Designing a minibinder against a Leptotrichia metallo-endopeptidase

The target was an ImmA/IrrE family metallo-endopeptidase from Leptotrichia, or possibly one domain of it. Its binding site comprised a strand, neighbouring loops and parts of several helices.

Target sequence: MDKIKILGQTYNIIEKDMKNEEVIFGEIEYLTNTIIINKKMQEEKKKITLLHEVLHAIFSQLRLDEKINESENLISSLAESLYMFLNENKNFISF

Starting 86-residue binder: DKEERKLERLAEILLEVLIKRLKSGKRYRSFYIGVSSKRFINLLKRLLNRNKTLRELVERKRVRFYLSYDDKSRNLRIYLLTRARA

Predicted starting complex, target first:
């Protein structure tokens, strides 16, 4: 998956070899709508991290309270919970 | 001892990444950092506050630089955004 739509905006998804920056799991560049995922992570961790970044992108586009938009506690919890739910309930939503 | 040296190395790597990103003009972004230790966060904050190169870059480039850390989730996010005009 190298492009996704988030609330009508197209985001680029790039898996990147971080070289000496391996402490970075994920990154959003807001000017180019680009999400960067650390290529060397395990595949399940990549998927959870992608969902984490997608939630940050969604919240940045919504007109929510700033405390909600920047809450790592909320976003990280949602990313893990939604990932587990979707992984355990494949075909929950069919389009 | 051994763990603290690992955390210092990781914080130094992250500092180098931030300086490199600022020098190259790469701002208006945020990072999800995979180290989730309170000890690491405190060490990182100390290193960032002491580094003259980082401080000068942040001021000269007019970057809004800050950390968002949640102790419960132990997730760290670093923001490099455009600073509003003073």
């Amino acid at each position: 998956m190298d492009k996704i739509k988030i609330l009508g905006q197209t985001y680029n998804i790039i898996e990147k070899d971080m070289k000496n920056e391996e402490v970075i799991f994920g990154e959003i560049e807001y000017l180019t709508n680009t999400i960067i995922i650390n290529k060397k992570m395990q595949e399940e961790k990549k998927k959870i991290t992608l969902l984490h970044e997608v939630l940050h992108a969604i919240f940045s586009q919504l007109r929510l309270d700033e405390k909600i938009n920047e809450s790592e506690n909320l976003i990280s919890s949602l990313a893990e919970s939604l990932y587990m739910f979707l992984n355990e309930n494949k075909n929950f939503i069919s389009f | 001892d051994k763990e603290e040296r690992k955390l210092e190395r990781l914080a130094e790597i992250l500092l180098e990444v931030l300086i490199k990103r600022l020098k190259s003009g790469k701002r208006y972004r945020s990072f999800y950092i995979g180290v989730s230790s309170k000890r690491f966060i405190n060490l990182l904050k100390r290193l960032l506050n002491r580094n003259k190169t980082l401080r000068e870059l942040v001021e000269r480039k007019r970057v809004r630089f800050y950390l968002s850390y949640d102790d419960k989730s132990r997730n760290l996010r670093i923001y490099l955004l455009t600073r509003a005009r003073a």

All structures and binding outcomes were computed, not measured. Each mutant was built on, and compared with, the best design so far, called the reference. Changes always refer to binder residues.

1. The Tyr28Phe/Phe31Leu mutant was predicted to perform far worse than the reference. Loop residue Tyr28 had made a backbone hydrogen bond with target Tyr30 and lain against target Tyr30 and Leu31, while Phe31, in the binder's first strand, had covered target Ile24 and Glu27. No reliable complex emerged, so the loss could not be traced to either change.

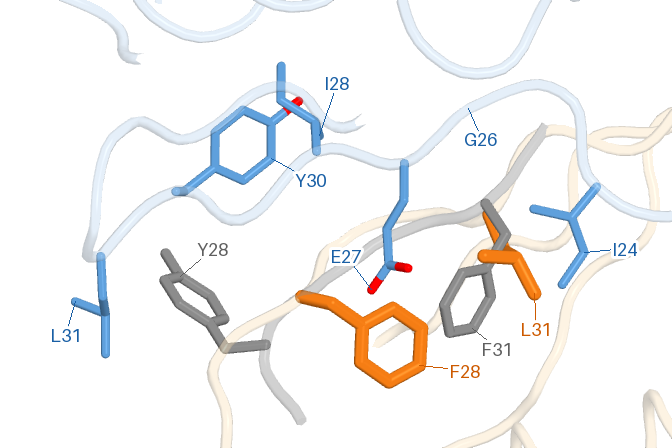
Tyr28Phe/Phe31Leu near target Ile24, Glu27, Tyr30 and Leu31, with old side chains gray, new ones orange and target residues blue. The close-ups each come from a single predicted structure, whose polar contacts are dashed; some don't hold up in repeat predictions, and the text doesn't count them.

2. Tyr28Leu/Arg29Glu likely bound far more weakly, according to the model. Arg29, in the first strand, had formed salt bridges with target Glu27 and Glu29. Placing a negative charge beside these carboxylates plausibly caused repulsion, although the binder's placement was uncertain and position 28 had also lost its ring.

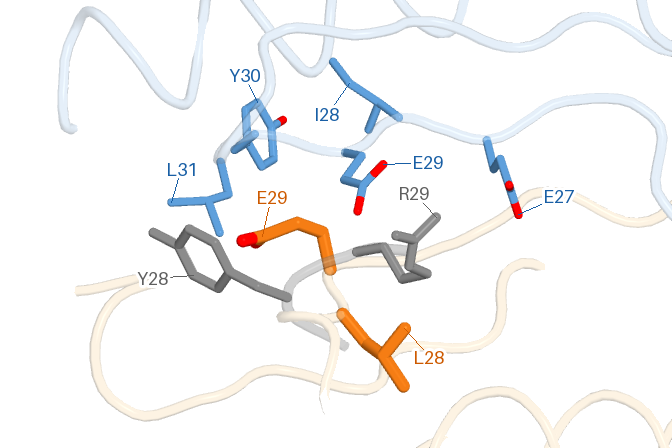
Tyr28Leu/Arg29Glu near target Glu27, Glu29, Tyr30 and Leu31.

3. With Ile13Val/Gly34Ser/Arg77Ile, predicted binding weakened greatly. Ile13, in the first helix, had only grazed target Asn20, and Gly34 had made a backbone hydrogen bond with target Val23. Arg77, in the third strand, had formed salt bridges with target Glu53 and Glu72 and a hydrogen bond with target His56. Isoleucine can make none of these side-chain bonds, a possible explanation that could not be checked without a dependable structure.

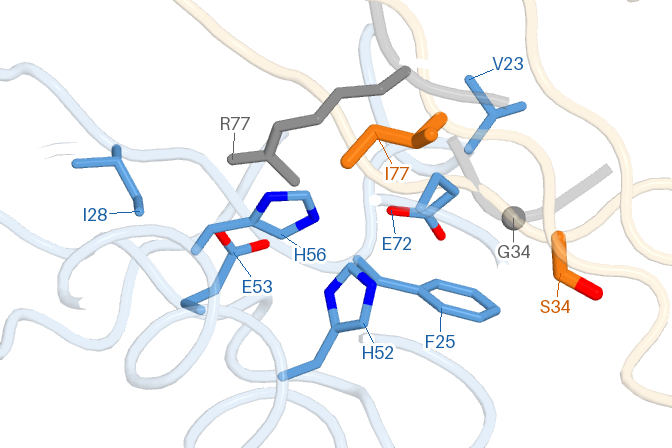
Gly34Ser and Arg77Ile near target Val23, Glu53, His56 and Glu72.

4. Val17Asn/Arg29Val/Phe31Tyr was judged far worse in the prediction. Helical Val17 had rested against target Glu21. The changes made positions 17 and 31 more polar and removed the charge facing target Glu27 and Glu29. Again no convincing arrangement was found, and the starting design remained the reference.

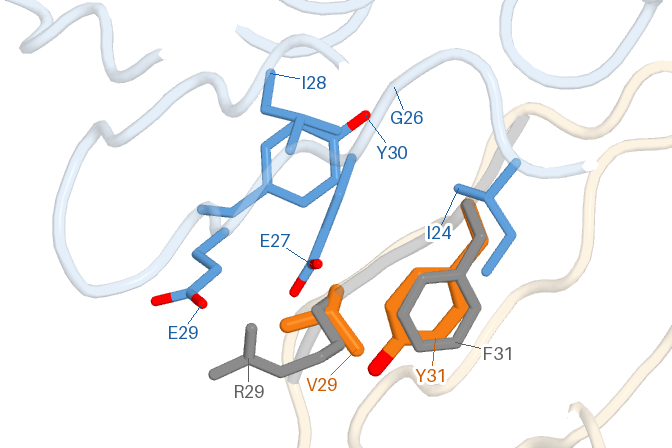
Arg29Val and Phe31Tyr near target Ile24, Glu27 and Glu29.

5. When Phe31Leu/Tyr32Phe was modelled, the complex was greatly stabilized. Leu31 still covered target Ile24 and Glu27. Phe32 kept the backbone hydrogen bonds with target Phe25 and Gly26 and lay against them and target Thr49 and His52. Removing the hydroxyl may have suited this enclosed position, since burying an unpaired polar group is costly. Elsewhere, binder Ser68 gained a hydrogen bond to the backbone of target Glu72, while Arg77 lost its salt bridge to that residue. Neither change was tested alone, and both were carried into the new reference.

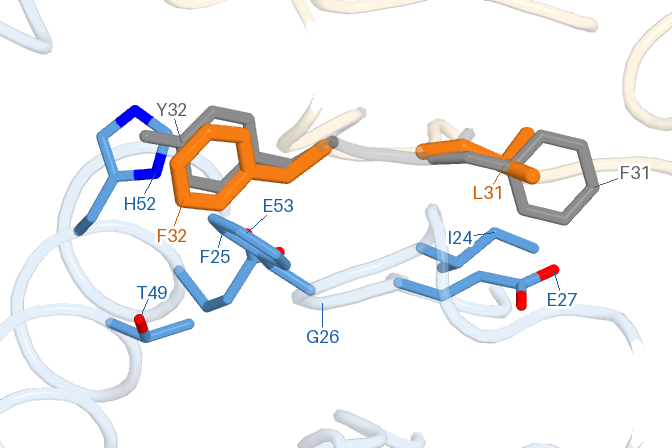
Phe31Leu/Tyr32Phe near target Ile24, Phe25, Gly26, Thr49 and His52.

6. The Gly34Glu/Tyr66Leu/Ser73Arg mutant performed worse than the reference in the model. Glu34 exchanged the backbone bond with target Val23 for contact with target Phe25, and Leu66, in the second strand, still touched target Glu70. Loop position 73, previously just brushing target Ser76, now hydrogen-bonded to target Ser77 and formed a salt bridge with target Glu80. These gains may have been outweighed by losses elsewhere, including the bonds from binder Arg64 to target Glu70 and from binder Asp70 to target Asn73.

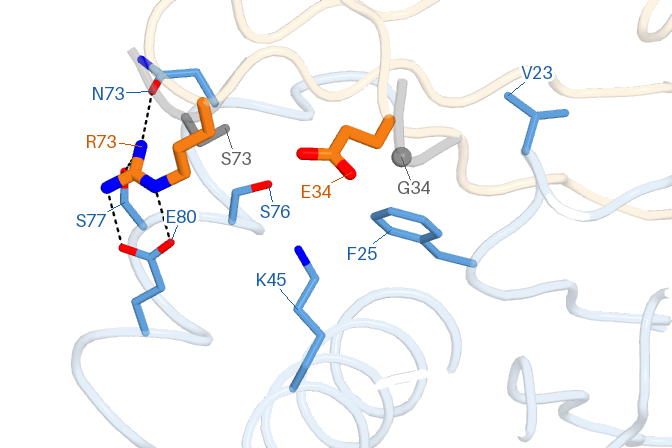
Gly34Glu and Ser73Arg near target Phe25, Ser76, Ser77 and Glu80.

7. For Tyr28Asn/Asn75Val, the prediction was weaker binding. Asn28 preserved the backbone bond with target Tyr30 and the contact with target Leu31. Val75, in the third strand, still touched target Glu72 but had no amide to hydrogen-bond with target Ser76. Binder Ser68 and Tyr79 also lost hydrogen bonds, suggesting a wider loosening of the polar contacts.

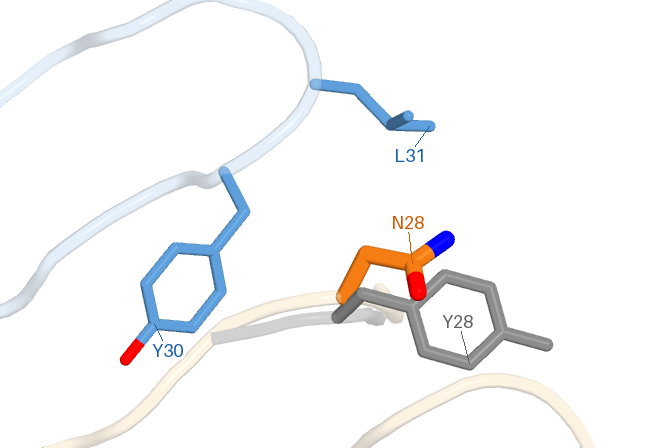
Tyr28Asn near target Tyr30 and Leu31.

8. With Gly34Glu/Arg77Thr, computed binding weakened. Glu34 lay against target Phe25 and formed a salt bridge with target Lys45. Thr77 hydrogen-bonded to target His56 and Glu72, but the salt bridge to target Glu53 disappeared. A short, neutral side chain was probably a poor substitute for arginine in this acidic region.

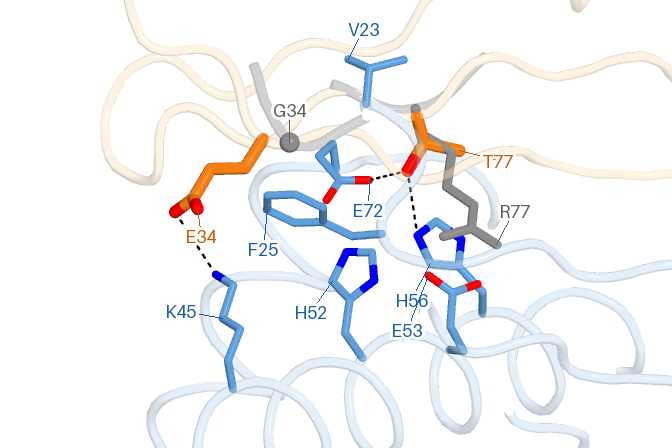
Gly34Glu/Arg77Thr near target Phe25, Lys45, Glu53, His56 and Glu72.

9. The predicted result for Tyr66Leu/Ser73Arg/Leu81Lys was far worse than the reference. Leu66 and Arg73 behaved as in mutant 6, and binder Arg64 and Asp70 lost the same bonds. Lys81, in the third strand, gave up leucine's contact with target Tyr30 for salt bridges with target Glu66 and Glu70. The contacts did not explain the size of the decline.

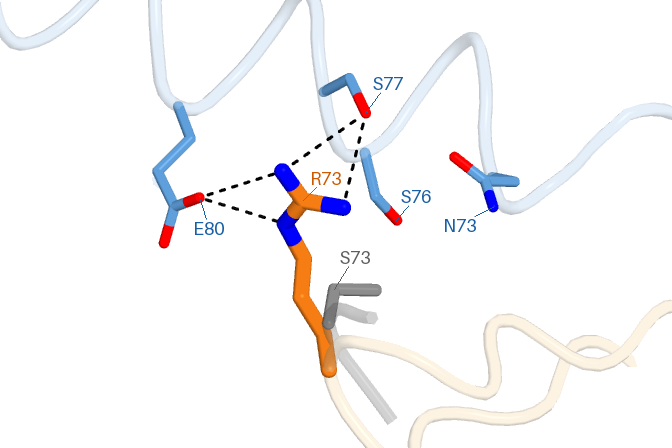
Ser73Arg near target Ser76, Ser77 and Glu80.

10. Modelling Val17Ala/Gly34Glu/Tyr79Phe gave a more stable complex. The smaller Ala17 still touched target Glu21, and Glu34 again met target Phe25 and Lys45. Phe79, in the third strand, stayed against target Glu70 but lost the hydrogen bonds to that residue's backbone and to target His56, so these were evidently dispensable here. The Glu34 salt bridge may have helped now that Arg77 was retained, although no change was isolated. All three passed into the new reference.

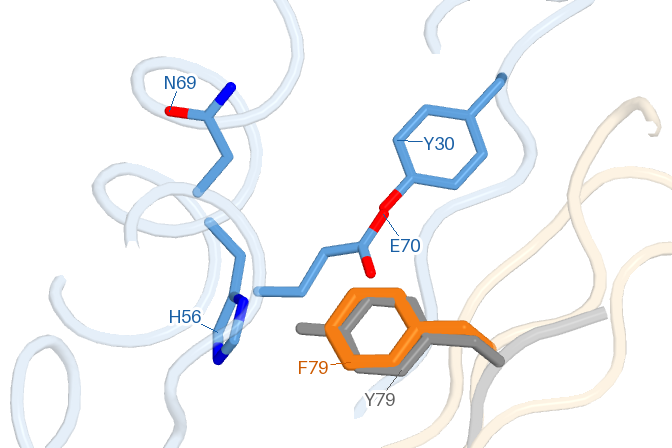
Tyr79Phe near target His56 and Glu70.

11. Against the target, Ile13His/Arg77Ser was predicted to perform far worse than the reference. His13, like isoleucine, scarcely reached target Asn20. Ser77 hydrogen-bonded to target Glu72 but lost both the salt bridge to target Glu53 and the packing against target His56. Arginine's charge and reach seemed the likelier loss, though an effect on the binder's helix could not be excluded.

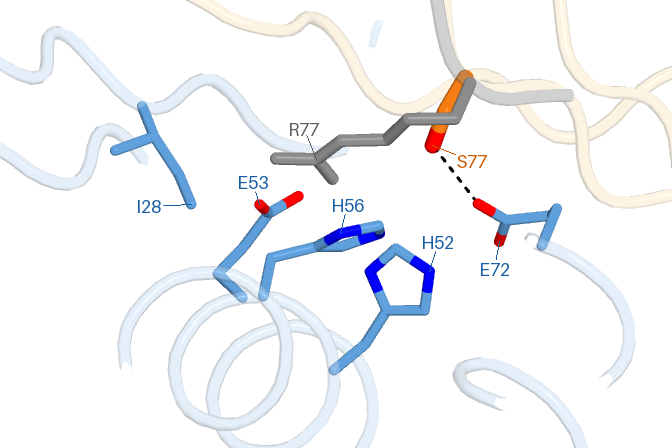
Arg77Ser near target Glu53, His56 and Glu72.

12. Arg29Phe/Asn75Val was expected to bind more weakly. Phe29 only skimmed the target from Glu27 to Tyr30, where arginine had made salt bridges, and Val75 again lacked the bond to target Ser76. Binder Lys26 picked up a salt bridge to target Glu27, and binder Leu10 and Leu14 reached target Val23, but these apparently did not compensate.

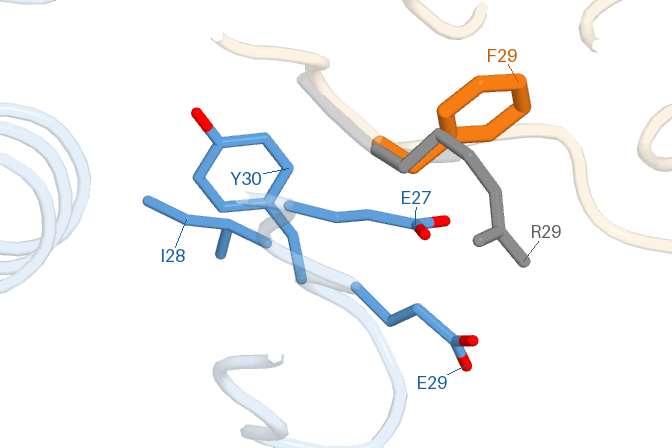
Arg29Phe near target Glu27, Ile28, Glu29 and Tyr30.

13. With Ser73Arg/Arg77Asn, modelled binding fell sharply. Arg73 again reached target Ser77 and Glu80, and binder Asp70 again lost its bond to target Asn73. Asn77 stayed against target His56 and Glu72 but could not form a salt bridge with target Glu53. A positive charge in the loop thus did not appear to replace one at position 77.

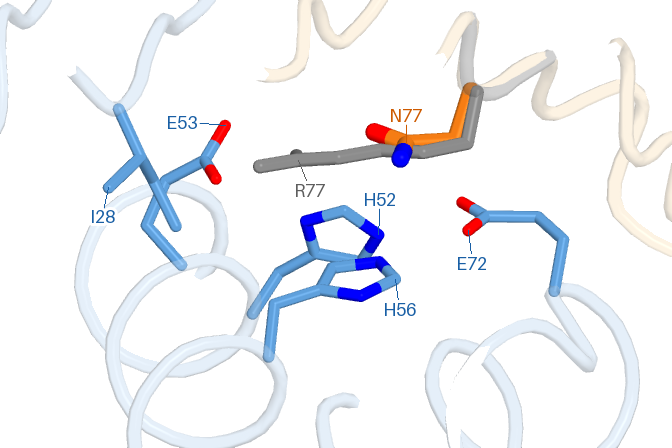
Arg77Asn near target Glu53, His56 and Glu72.

14. Arg21Lys/Ser68Arg/Arg77His was rated far worse by the prediction. Helical Arg21 had formed salt bridges with target Glu21 and Glu27, and Ser68, in the second strand, had hydrogen-bonded to the backbone of target Glu70 and Glu72. Arginine may have been too bulky for that close approach, and histidine at 77 is shorter and usually uncharged. The complex was too uncertain to distinguish these possibilities.

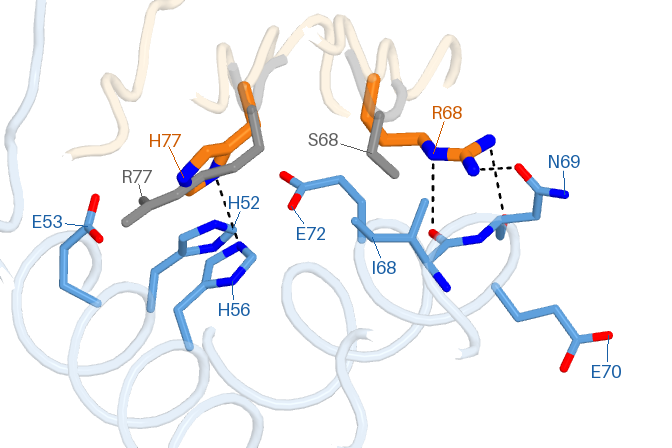
Ser68Arg and Arg77His near target Glu53, His56, Glu70 and Glu72.

15. When Lys20Arg/Asn75Gln was modelled, the complex was destabilized. Arg20, in the first helix, kept the salt bridge with target Glu21 and added packing against it. Gln75 kept the hydrogen bond with target Ser76 but no longer lay against target Glu72. The longer amide may have fitted less well, although such modest differences gave no firm explanation.

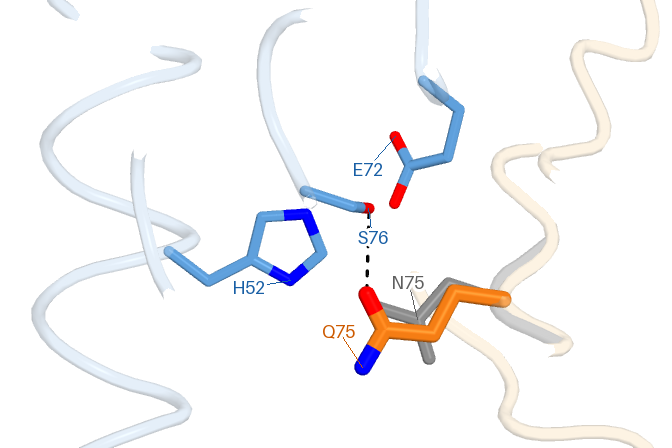
Asn75Gln near target Glu72 and Ser76.

16. The Arg29Phe/Asn75Val/Leu81Lys mutant was predicted to perform on par with the reference, which was retained. Phe29 and Val75 lost the same bonds as in mutant 12, while Lys81 formed salt bridges with target Glu66 and Glu70, and binder Arg64 lost its bridge to the latter. Because only Leu81Lys separated the two mutants, lysine appeared to recover the deficit, probably by complementing these acidic residues. It had not rescued the different combination in mutant 9.

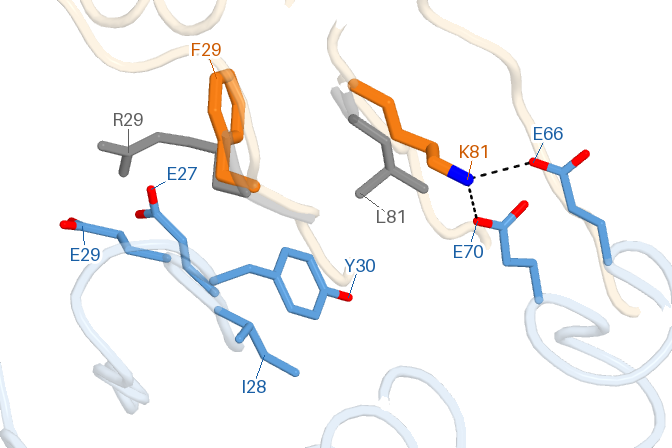
Arg29Phe and Leu81Lys near target Glu27, Glu29, Glu66 and Glu70.

The best design was mutant 10, which carried Val17Ala/Phe31Leu/Tyr32Phe/Gly34Glu/Tyr79Phe relative to the start. It had a confidently modelled interface and was predicted to bind far better than the starting design.

Final sequence: DKEERKLERLAEILLEALIKRLKSGKRYRSLFIEVSSKRFINLLKRLLNRNKTLRELVERKRVRFYLSYDDKSRNLRIFLLTRARA

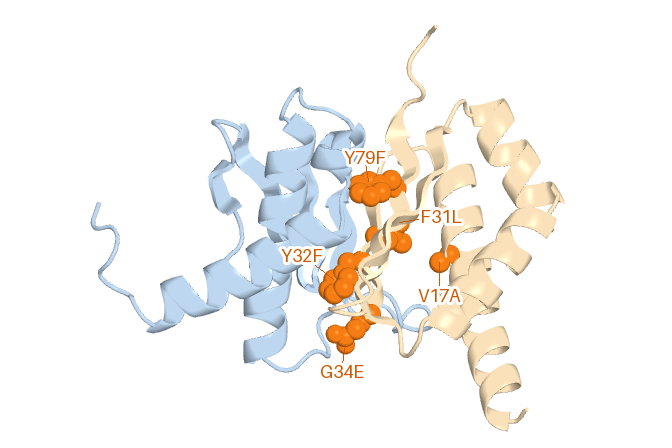
The final complex, with the target pale blue, the binder pale orange and side chains that differ from the start as orange spheres.

The predictions favored a binder strand paired with the target's strand through the backbone at binder positions 28, 30 and 32. Tyrosine was retained at 28, with nonpolar Leu31 and Ile33 over target Ile24, and Phe32 among target Phe25, Thr49 and His52. Around this core they favored complementary charges: Lys20 and Arg21 toward target Glu21, Arg29 toward target Glu27 and Glu29, Arg77 toward target Glu53, and Glu34 toward target Lys45. Compact polar side chains suited binder positions 68 and 75, Ala17 and Phe79 were accommodated, and Lys81 helped in one background.

The predictions disfavored short or neutral replacements for Arg77, removing the positive charge at 29 without compensation, and replacing Tyr28. Arginine at 73 also appeared only in poorer mutants, despite its added bonds. Since every mutant combined several changes, these preferences remained inferences from the modelled combinations.